The binder covers a surface near the C-terminus of an archaeal YkgJ family cysteine cluster protein: two helices, the loop between them, and a short strand leading into the tail. Hydrophobic side chains lie among charged ones there. The binder is a 63-residue minibinder that presents several strands and a helix. Every structure here is modelled, and every verdict on binding comes from a computed assessment of the interface, with nothing measured.

Target sequence: MKFECLKCGSCCRDKRTIVTLTHRDIIRLAEATGMNEKELVRNILVFYQCDESAERLLAFPSIETYRGKAVLGLRKREDGSCVFLNNNLCSIYPSRPMTCRTFPFTFSIQDGWLRYGVATRAKDLCLGLGKGREVDEKSLAEIGWKAAAEIKEYFRITSLWKRATQSGVPAIPELIIKLLLYSRSGEKLTVTR

Starting binder: MLEKILKEISKELNIPLEELKKKLRKGNVDGEEFYAAYFVKKGYVYFVFIDENGEVEIIKLKE

Structure prediction before any mutation:
């Protein structure tokens, strides 16, 4: 299977795409932009409301908010394009969210094995499919395992956040993002038993 | 068992035991029971989680 990114901007302009984000993606975005938690929420992050049906279709962990379950994703401009799209190029190309780095490929883990494929929407969107060189399957597997690991970590954090909201934590965006970034700026304390 | 765990948390975080007990909530997520507490003290936000096996996780964040 051949692939080469032609930097055409088609995936960044697709109105139907939610670029889903894990905590690792938010860390990378914070580093690339220099934004703090408030600035991230104001300028580049959106909590897209979802129900259980949408959650299953996205196959991505939801997060509890004061408005219900949501999927954390990138903000879109009024025309539906990604806020980072500039002249057909992502202005944060080296720091793209994992979903963007792996596009047009998809990954799943079945019985301890990494499975990969091509996203159905990519066949009509991605002009780079079938172009360039044969995909290096070793490199594809490496990024796929990393993507899977980040989602697994993120699921654990969203589960902790769900528990926090049941204990009375206000589900405001800034506090959600502080918890998501705890591996960068917080510490985990151990209690001796 | 819970009382001993709370005494240890109270000592570790320097929070009065009775204050910790007041902030503690019991919950259930996907059939797993747990206790959790949230509070702000001296510029830090604390999340305390105690699972049904008594395992404790405390996350301290700068406010």
């Amino acid at each position: 299977m051949k692939f080469e990114c032609l930097k055409c901007g088609s995936c960044c302009r697709d109105k139907r795409t939610i670029v889903t984000l894990t905590h690792r993606d938010i860390i990378r975005l914070a580093e690339a932009t220099g934004m703090n938690e408030k600035e991230l929420v104001r300028n580049i992050l959106v909590f897209y409301q979802c129900d259980e049906s949408a959650e299953r279709l996205l196959a991505f962990p939801s997060i509890e908010t004061y408005r219900g379950k949501a999927v954390l994703g990138l903000r879109k401009r009024e025309d539906g394009s990604c806020v980072f799209l500039n002249n057909n190029l992502c202005s944060i190309y080296p720091s793209r969210p994992m979903t963007c780095r792996t596009f047009p490929f998809t990954f799943s883990i079945q019985d301890g094995w990494l499975r990969y494929g091509v996203a159905t929407r990519a066949k009509d969107l991605c002009l780079g499919l079938g172009k360039g060189r044969e995909v290096d399957e070793k490199s594809l597997a490496e990024i796929g395992w990393k993507a899977a690991a980040e989602i697994k970590e993120y699921f654990r954090i969203t589960s902790l956040w769900k528990r926090a909201t049941q204990s009375g934590v206000p589900a405001i965006p800034e506090l959600i993002i502080k918890l998501l970034l705890y591996s960068r700026s917080g510490e985990k304390l151990t209690v001796t038993r | 068992m819970l009382e001993k765990i709370l005494k240890e948390i109270s000592k570790e975080l320097n929070i009065p035991l009775e204050e910790l007990k007041k902030k503690l909530r019991k919950g259930n997520v996907d059939g797993e029971e747990f206790y959790a507490a949230y509070f702000v003290k001296k510029g830090y936000v604390y999340f305390v989680f105690i699972d049904e096996n008594g395992e404790v996780e405390i996350i301290k964040l700068k406010e």

Each variant is made from, and compared with, the current lead, initially the starting binder. All mutations are in the binder, and residues numbered above 150 belong to the target.

Problem: What does Glu57→Tyr, in the fourth strand, do?

Solution: The predicted effect is negative. Glu57 forms salt bridges with the target's Arg156 and Lys188, and the variant has no reliable pose. A neutral ring probably cannot replace an acid between these positive charges.

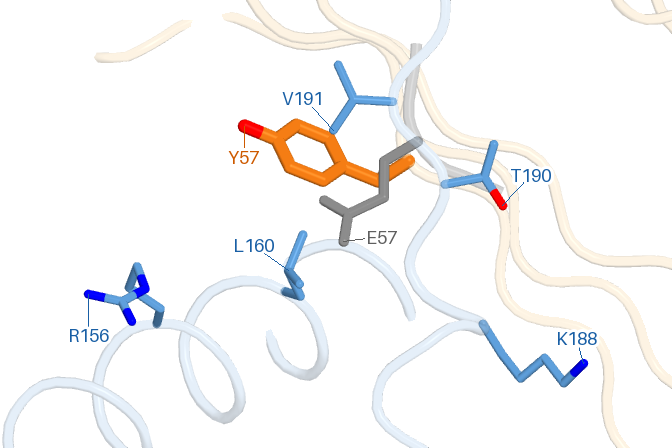
Glu57→Tyr near Arg156 and Lys188, with the old side chain gray, the new one orange and target residues blue. These views use one predicted model apiece and draw its polar contacts as dashes; only those that persist from model to model count as bonds in the text.

Problem: How do Val45→Ala and Phe47→Glu, in the third strand, fare together?

Solution: Their predicted effect is negative. Val45 only grazes the target's Leu175, but Phe47 rests against Trp161, Ala164, Val169, Leu175 and Leu179. The variant cannot be placed confidently. A charge in this hydrophobic patch is the likelier cause, though neither mutation is tested alone.

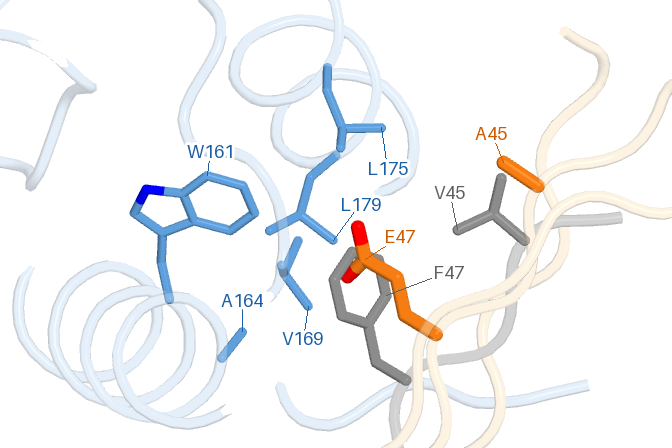
Phe47→Glu and Val45→Ala, with Trp161, Ala164, Val169, Leu175 and Leu179.

Problem: What follows from Tyr38→Gln, in the second strand?

Solution: A negative effect is predicted. Tyr38 lies against the target's Val169, Pro170 and Leu175, while the glutamine variant finds no dependable pose. Flexible glutamine may lack the flat surface that a ring offers here.

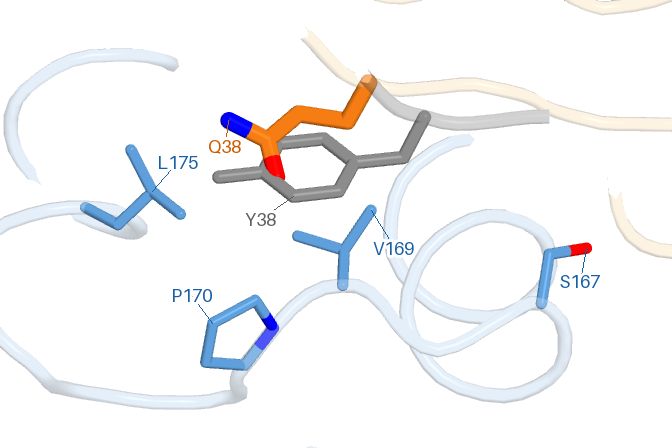
Tyr38→Gln beside Val169, Pro170 and Leu175.

Problem: What about Tyr38→His with Lys62→Pro, at the end of the fourth strand?

Solution: The predicted effect is strongly positive, and this variant becomes the current lead. His38 gives up tyrosine's contacts with Pro170 and Leu175, but hydrogen-bonds to the side chain and backbone of the target's Ser167 and touches Gly168 and Val169. Where Lys62 only brushed Lys178, Pro62 makes a backbone hydrogen bond to it and meets Tyr182. The binder's Glu63 also bonds to Lys178, although Phe47 loses Leu175 and Leu179. A polar ring and a stiffer strand end could both help, so the credit is shared.

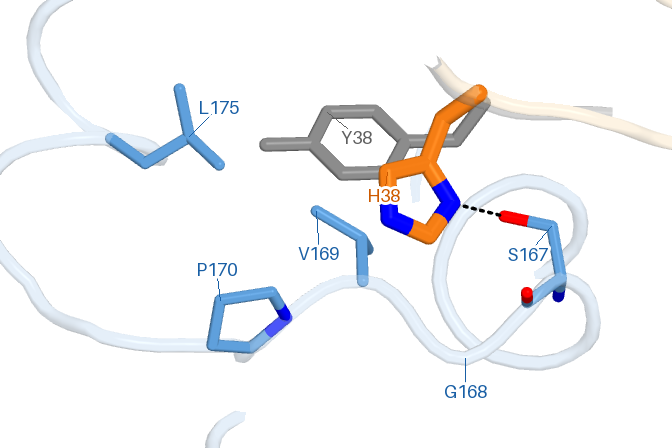
Tyr38→His with Ser167, Gly168, Val169, Pro170 and Leu175.

Problem: How does the lead respond to Arg25→Tyr, in the first strand, plus Glu57→Val?

Solution: The pair has a large negative predicted effect. Arg25 lies against the target's Ser167, and Glu57 pairs with Arg156 and touches Leu160. No trustworthy pose remains. Losing the acid again is a plausible cause, but Tyr25 may contribute.

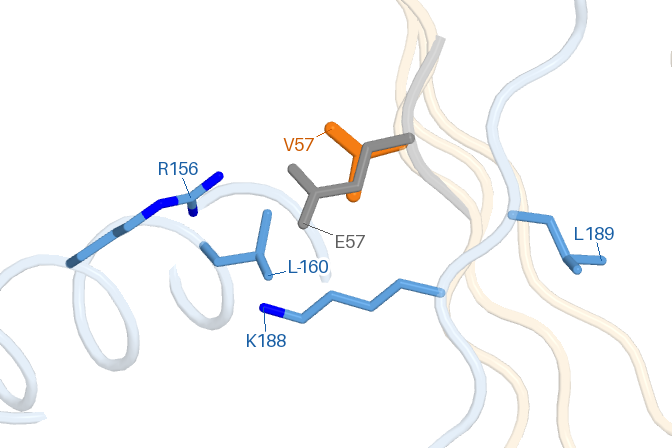
Glu57→Val, laid onto the earlier design's pose, near Arg156, Leu160 and Lys188.

Problem: What does Lys60→Gly do to the fourth strand?

Solution: The effect is predicted to be negative. Lys60 holds the target's Glu187 through a salt bridge and a hydrogen bond between backbones, whereas Gly60 keeps no lasting contact. Glycine removes the charge and probably loosens the strand. Contacts gained by the binder's Phe47 and Leu61 do not compensate.

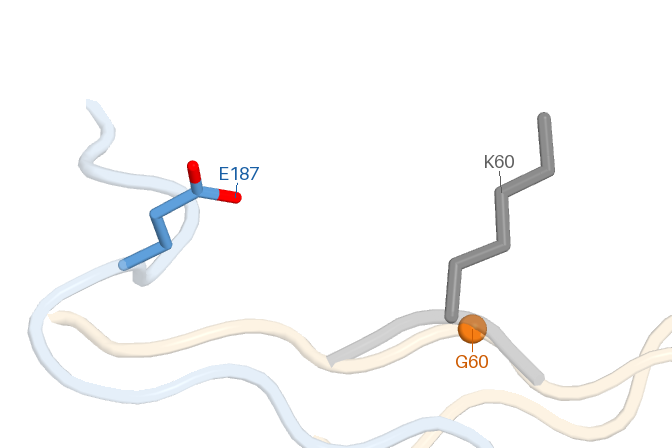
Lys60→Gly opposite Glu187.

Problem: What comes of Asp30→Glu, in a binder loop?

Solution: Here the predicted effect is negative. Asp30 just reaches the target's Lys162, and the longer Glu30 has no persistent partner. So small a contact change does not explain the result.

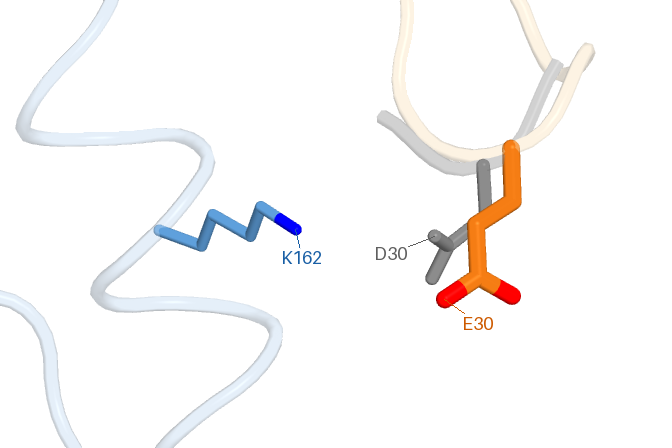
Asp30→Glu near Lys162.

Problem: How do Phe34→Tyr and Ile58→Tyr, in the second and fourth strands, turn out?

Solution: The prediction is a strongly negative effect. Phe34 sits against the target's Arg163 and Gln166, while Ile58 meets Leu189 through both packing and a backbone hydrogen bond. The variant's placement is uncertain. Either the added hydroxyl at 34 or the bulk at 58 could interfere.

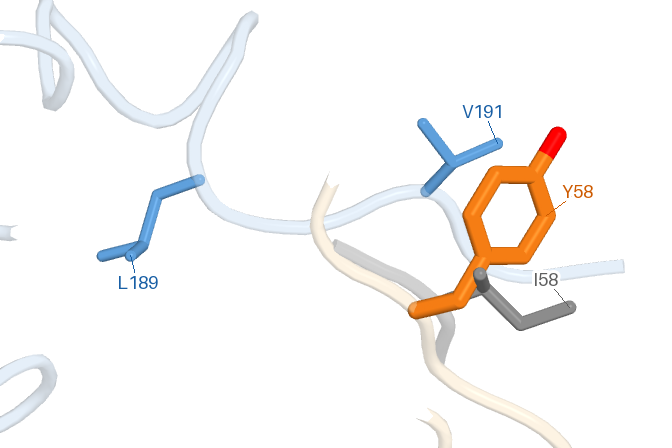
Ile58→Tyr beside Leu189 and Val191.

Problem: What happens with Glu8→Asp, in the helix, and Glu32→Gln, in the second strand?

Solution: Together they have a large negative predicted effect. Asp8 still touches the target's Val191, Gln32 loses glutamate's faint contact with Arg163, and the binder's Phe47 leaves Trp161. Aspartate's lower helix propensity or the lost charge at 32 might matter, but the contacts hardly explain the size of the drop.

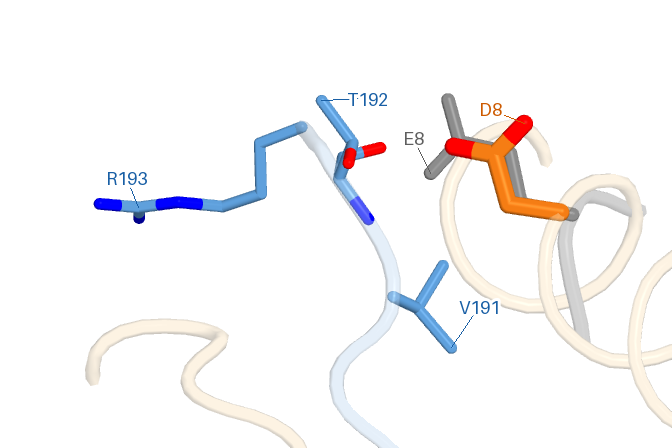
Glu8→Asp with Val191, Thr192 and Arg193.

Problem: And Glu8→Trp combined with Ala37→Leu, in the second strand?

Solution: Their effect is predicted as negative. Trp8 keeps the contact with the target's Val191, and Leu37, like alanine, merely skims Ser167. Meanwhile the binder's His38 loses its bond to the Ser167 backbone, and Phe47 loses Trp161 and Ala164. The added bulk may disturb the fit nearby.

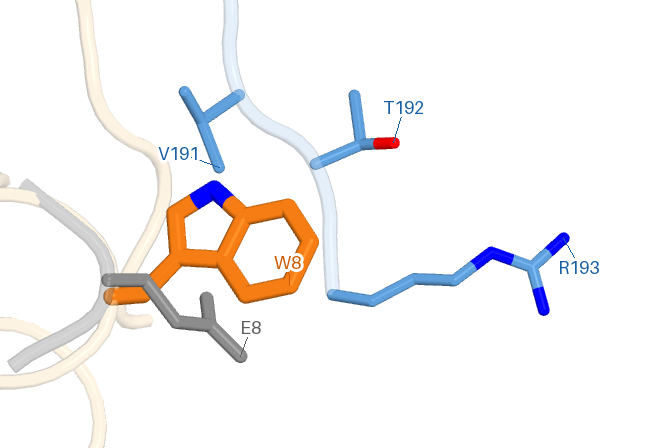
Glu8→Trp with Val191, Thr192 and Arg193.

Problem: What does Ala36→Met, also in the second strand, change?

Solution: The predicted effect is positive, making this the current lead. Ala36 scarcely reaches the target's Arg163 and Ser167, whereas Met36 settles against Ala164 and Ser167, probably filling spare room. The pose shifts: the binder's Lys4 and Ile5 meet Val191, and Lys4 hydrogen-bonds to the Thr192 backbone. Phe34 leaves Gln166 and His38 loses both bonds to Ser167, so those bonds appear dispensable.

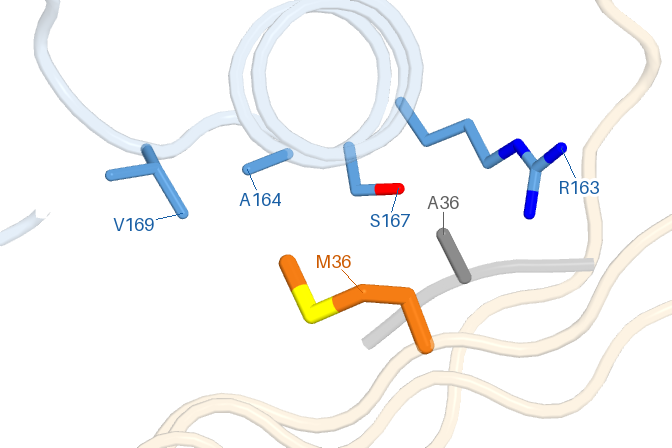
Ala36→Met among Arg163, Ala164, Ser167 and Val169.

Problem: How does Pro62→Met fare?

Solution: A large negative effect is predicted. Pro62 rests on the target's Tyr182 and bonds through its backbone to Lys178; with methionine, no convincing pose emerges. Proline's rigidity may position the strand end in a way that flexible methionine, or the original lysine, cannot.

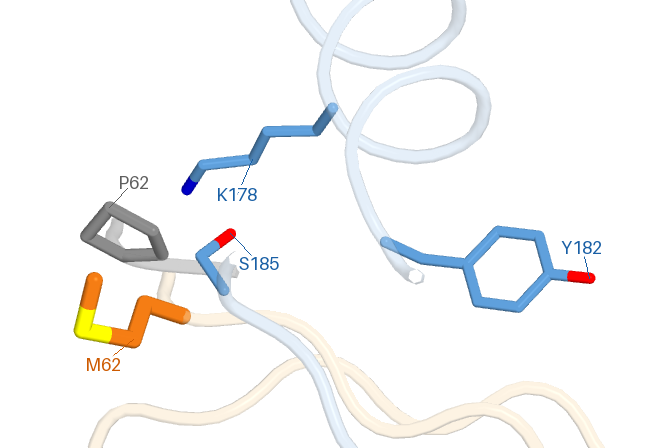
Pro62→Met near Lys178, Tyr182 and Ser185.

Problem: What results from Glu12→His, in the helix, with Val29→Leu, in the first strand?

Solution: The predicted effect is positive, and the pair joins the current lead. Glu12 sits close to the like-charged target Glu187, while His12 hydrogen-bonds to that residue and lies against it and Leu189. Leu29 keeps valine's contact with Lys162 but drops Arg163. Elsewhere, the binder's Lys4 gains Arg193 and Asp30 loses a salt bridge to Lys162. Relief of repulsion is a reasonable explanation, though His12 is never tested alone.

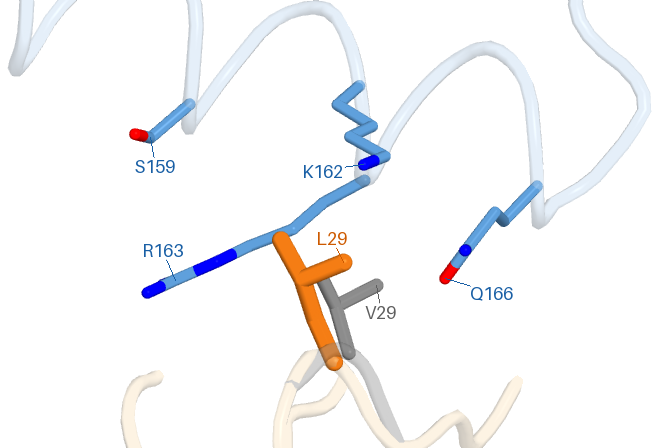
Val29→Leu with Ser159, Lys162, Arg163 and Gln166.

Problem: What is the effect of Asn28→Glu, in the first strand?

Solution: It is predicted to be about neutral, and the lead keeps Asn28. Both side chains make only glancing contact with the target's Gln166, which suggests a tolerant position at the rim.

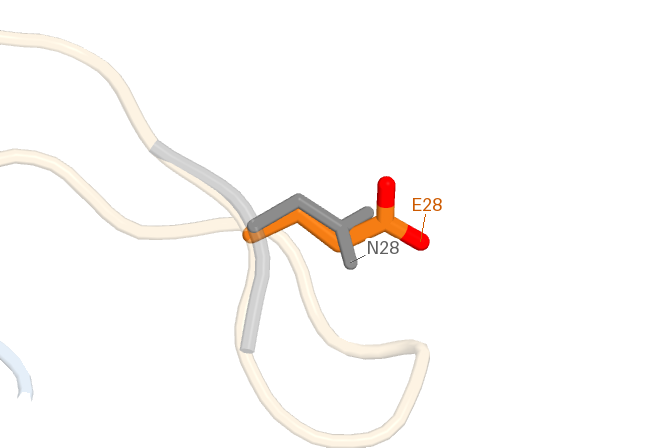
Asn28→Glu, with no target residue close enough to be drawn.

Problem: What does Phe49→Leu do in the third strand?

Solution: The predicted effect is negative. Phe49 covers the target's Leu160, Arg163 and Ala164, but Leu49 misses Ala164. The binder's Leu29, Glu32 and Met36 gain contacts with Arg163 without making up the loss. The larger ring seems to fill this site better.

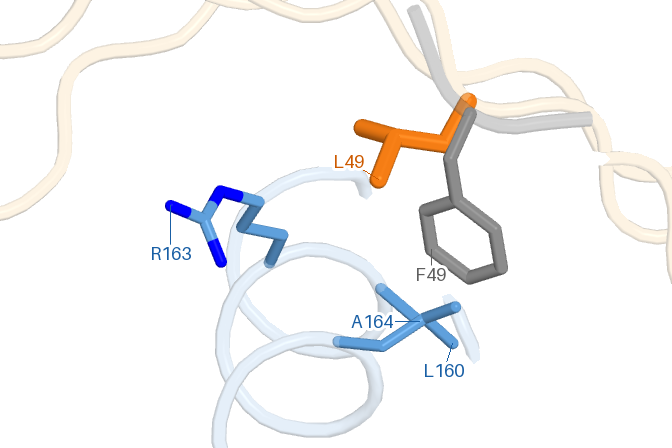
Phe49→Leu against Leu160, Arg163 and Ala164.

Problem: How does the helix mutation Lys4→Glu turn out?

Solution: Its predicted effect is roughly neutral, so Lys4 stays. Lysine touches the target's Val191 and Arg193 and hydrogen-bonds to the backbone of Thr192 and Arg193, whereas Glu4 only brushes Val191. These contacts with the target's tail apparently add little.

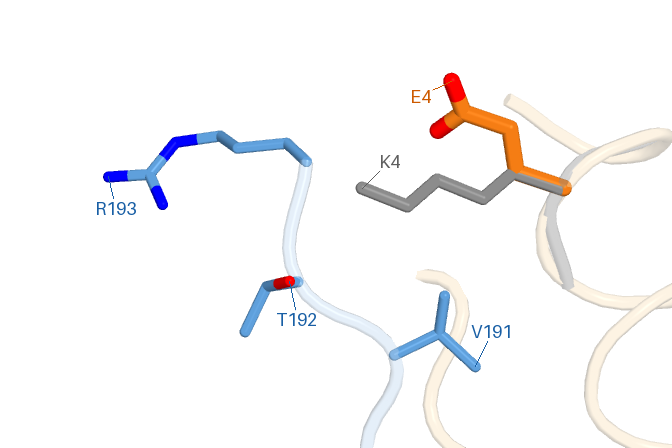
Lys4→Glu near Val191, Thr192 and Arg193.

Problem: What follows from Phe47→Lys with Ile58→Asn?

Solution: The predicted effect is strongly negative. In the lead, Phe47 nestles among the target's Ala164, Val169, Leu175 and Leu179, and Ile58 bonds backbone to backbone with Glu187. The variant has no reliable pose. Lysine probably suits the hydrophobic patch as poorly as glutamate, and asparagine may weaken the strand, but their shares cannot be separated.

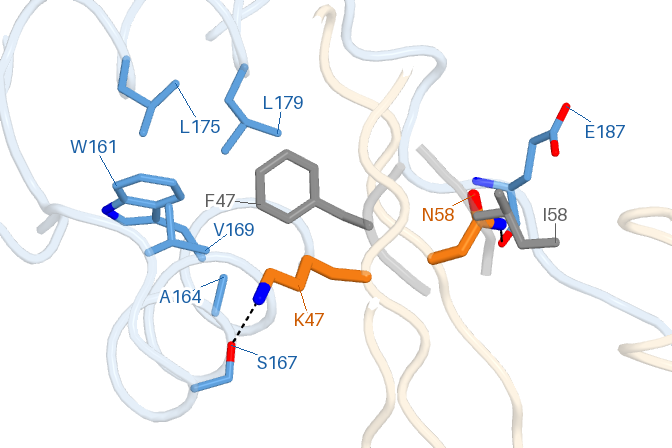
Phe47→Lys and Ile58→Asn, with Ala164, Val169, Leu175, Leu179 and Glu187.

The best design overall carries Glu12→His, Val29→Leu, Ala36→Met, Tyr38→His and Lys62→Pro. Its predicted binding is far better than the starting binder's, and its interface is modelled with confidence.

Final binder: MLEKILKEISKHLNIPLEELKKKLRKGNLDGEEFYMAHFVKKGYVYFVFIDENGEVEIIKLPE

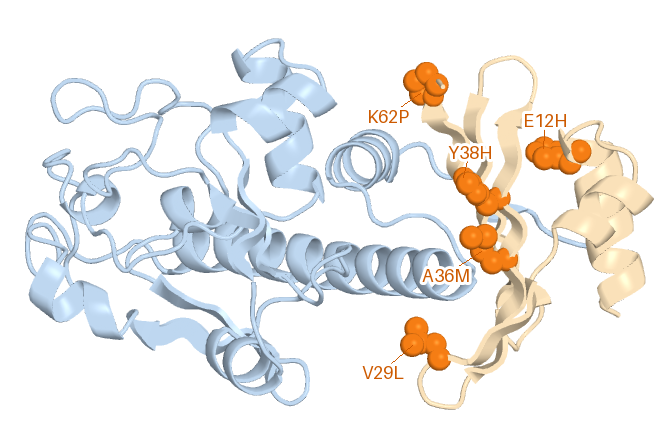
The whole final complex, with the target pale blue, the binder pale orange and side chains that differ from the start as orange spheres.

Against this target, the predictions favor a hydrophobic center: Phe47 on the target's Ala164, Val169, Leu175 and Leu179, Phe49 over Leu160, Arg163 and Ala164, and Met36 reaching Ala164 and Ser167. They favor a ring at 38 beside Val169, with histidine the best choice seen, though only tested alongside Pro62.

Along the fourth strand, the predictions favor an acid at 57 for the target's Arg156, backbone pairing with Glu187 and Leu189, and proline at 62 by Lys178 and Tyr182. Histidine at 12 appears to suit Glu187 better than an acid does. Binder positions 4 and 28 tolerate glutamate.

They disfavor removing the acid at 57, glycine at 60, methionine at 62, glutamine at 38, leucine at 49 and glutamate at 30. On evidence from paired mutations only, a charge at 47 and replacements for Glu8 or Ile58 are also best avoided.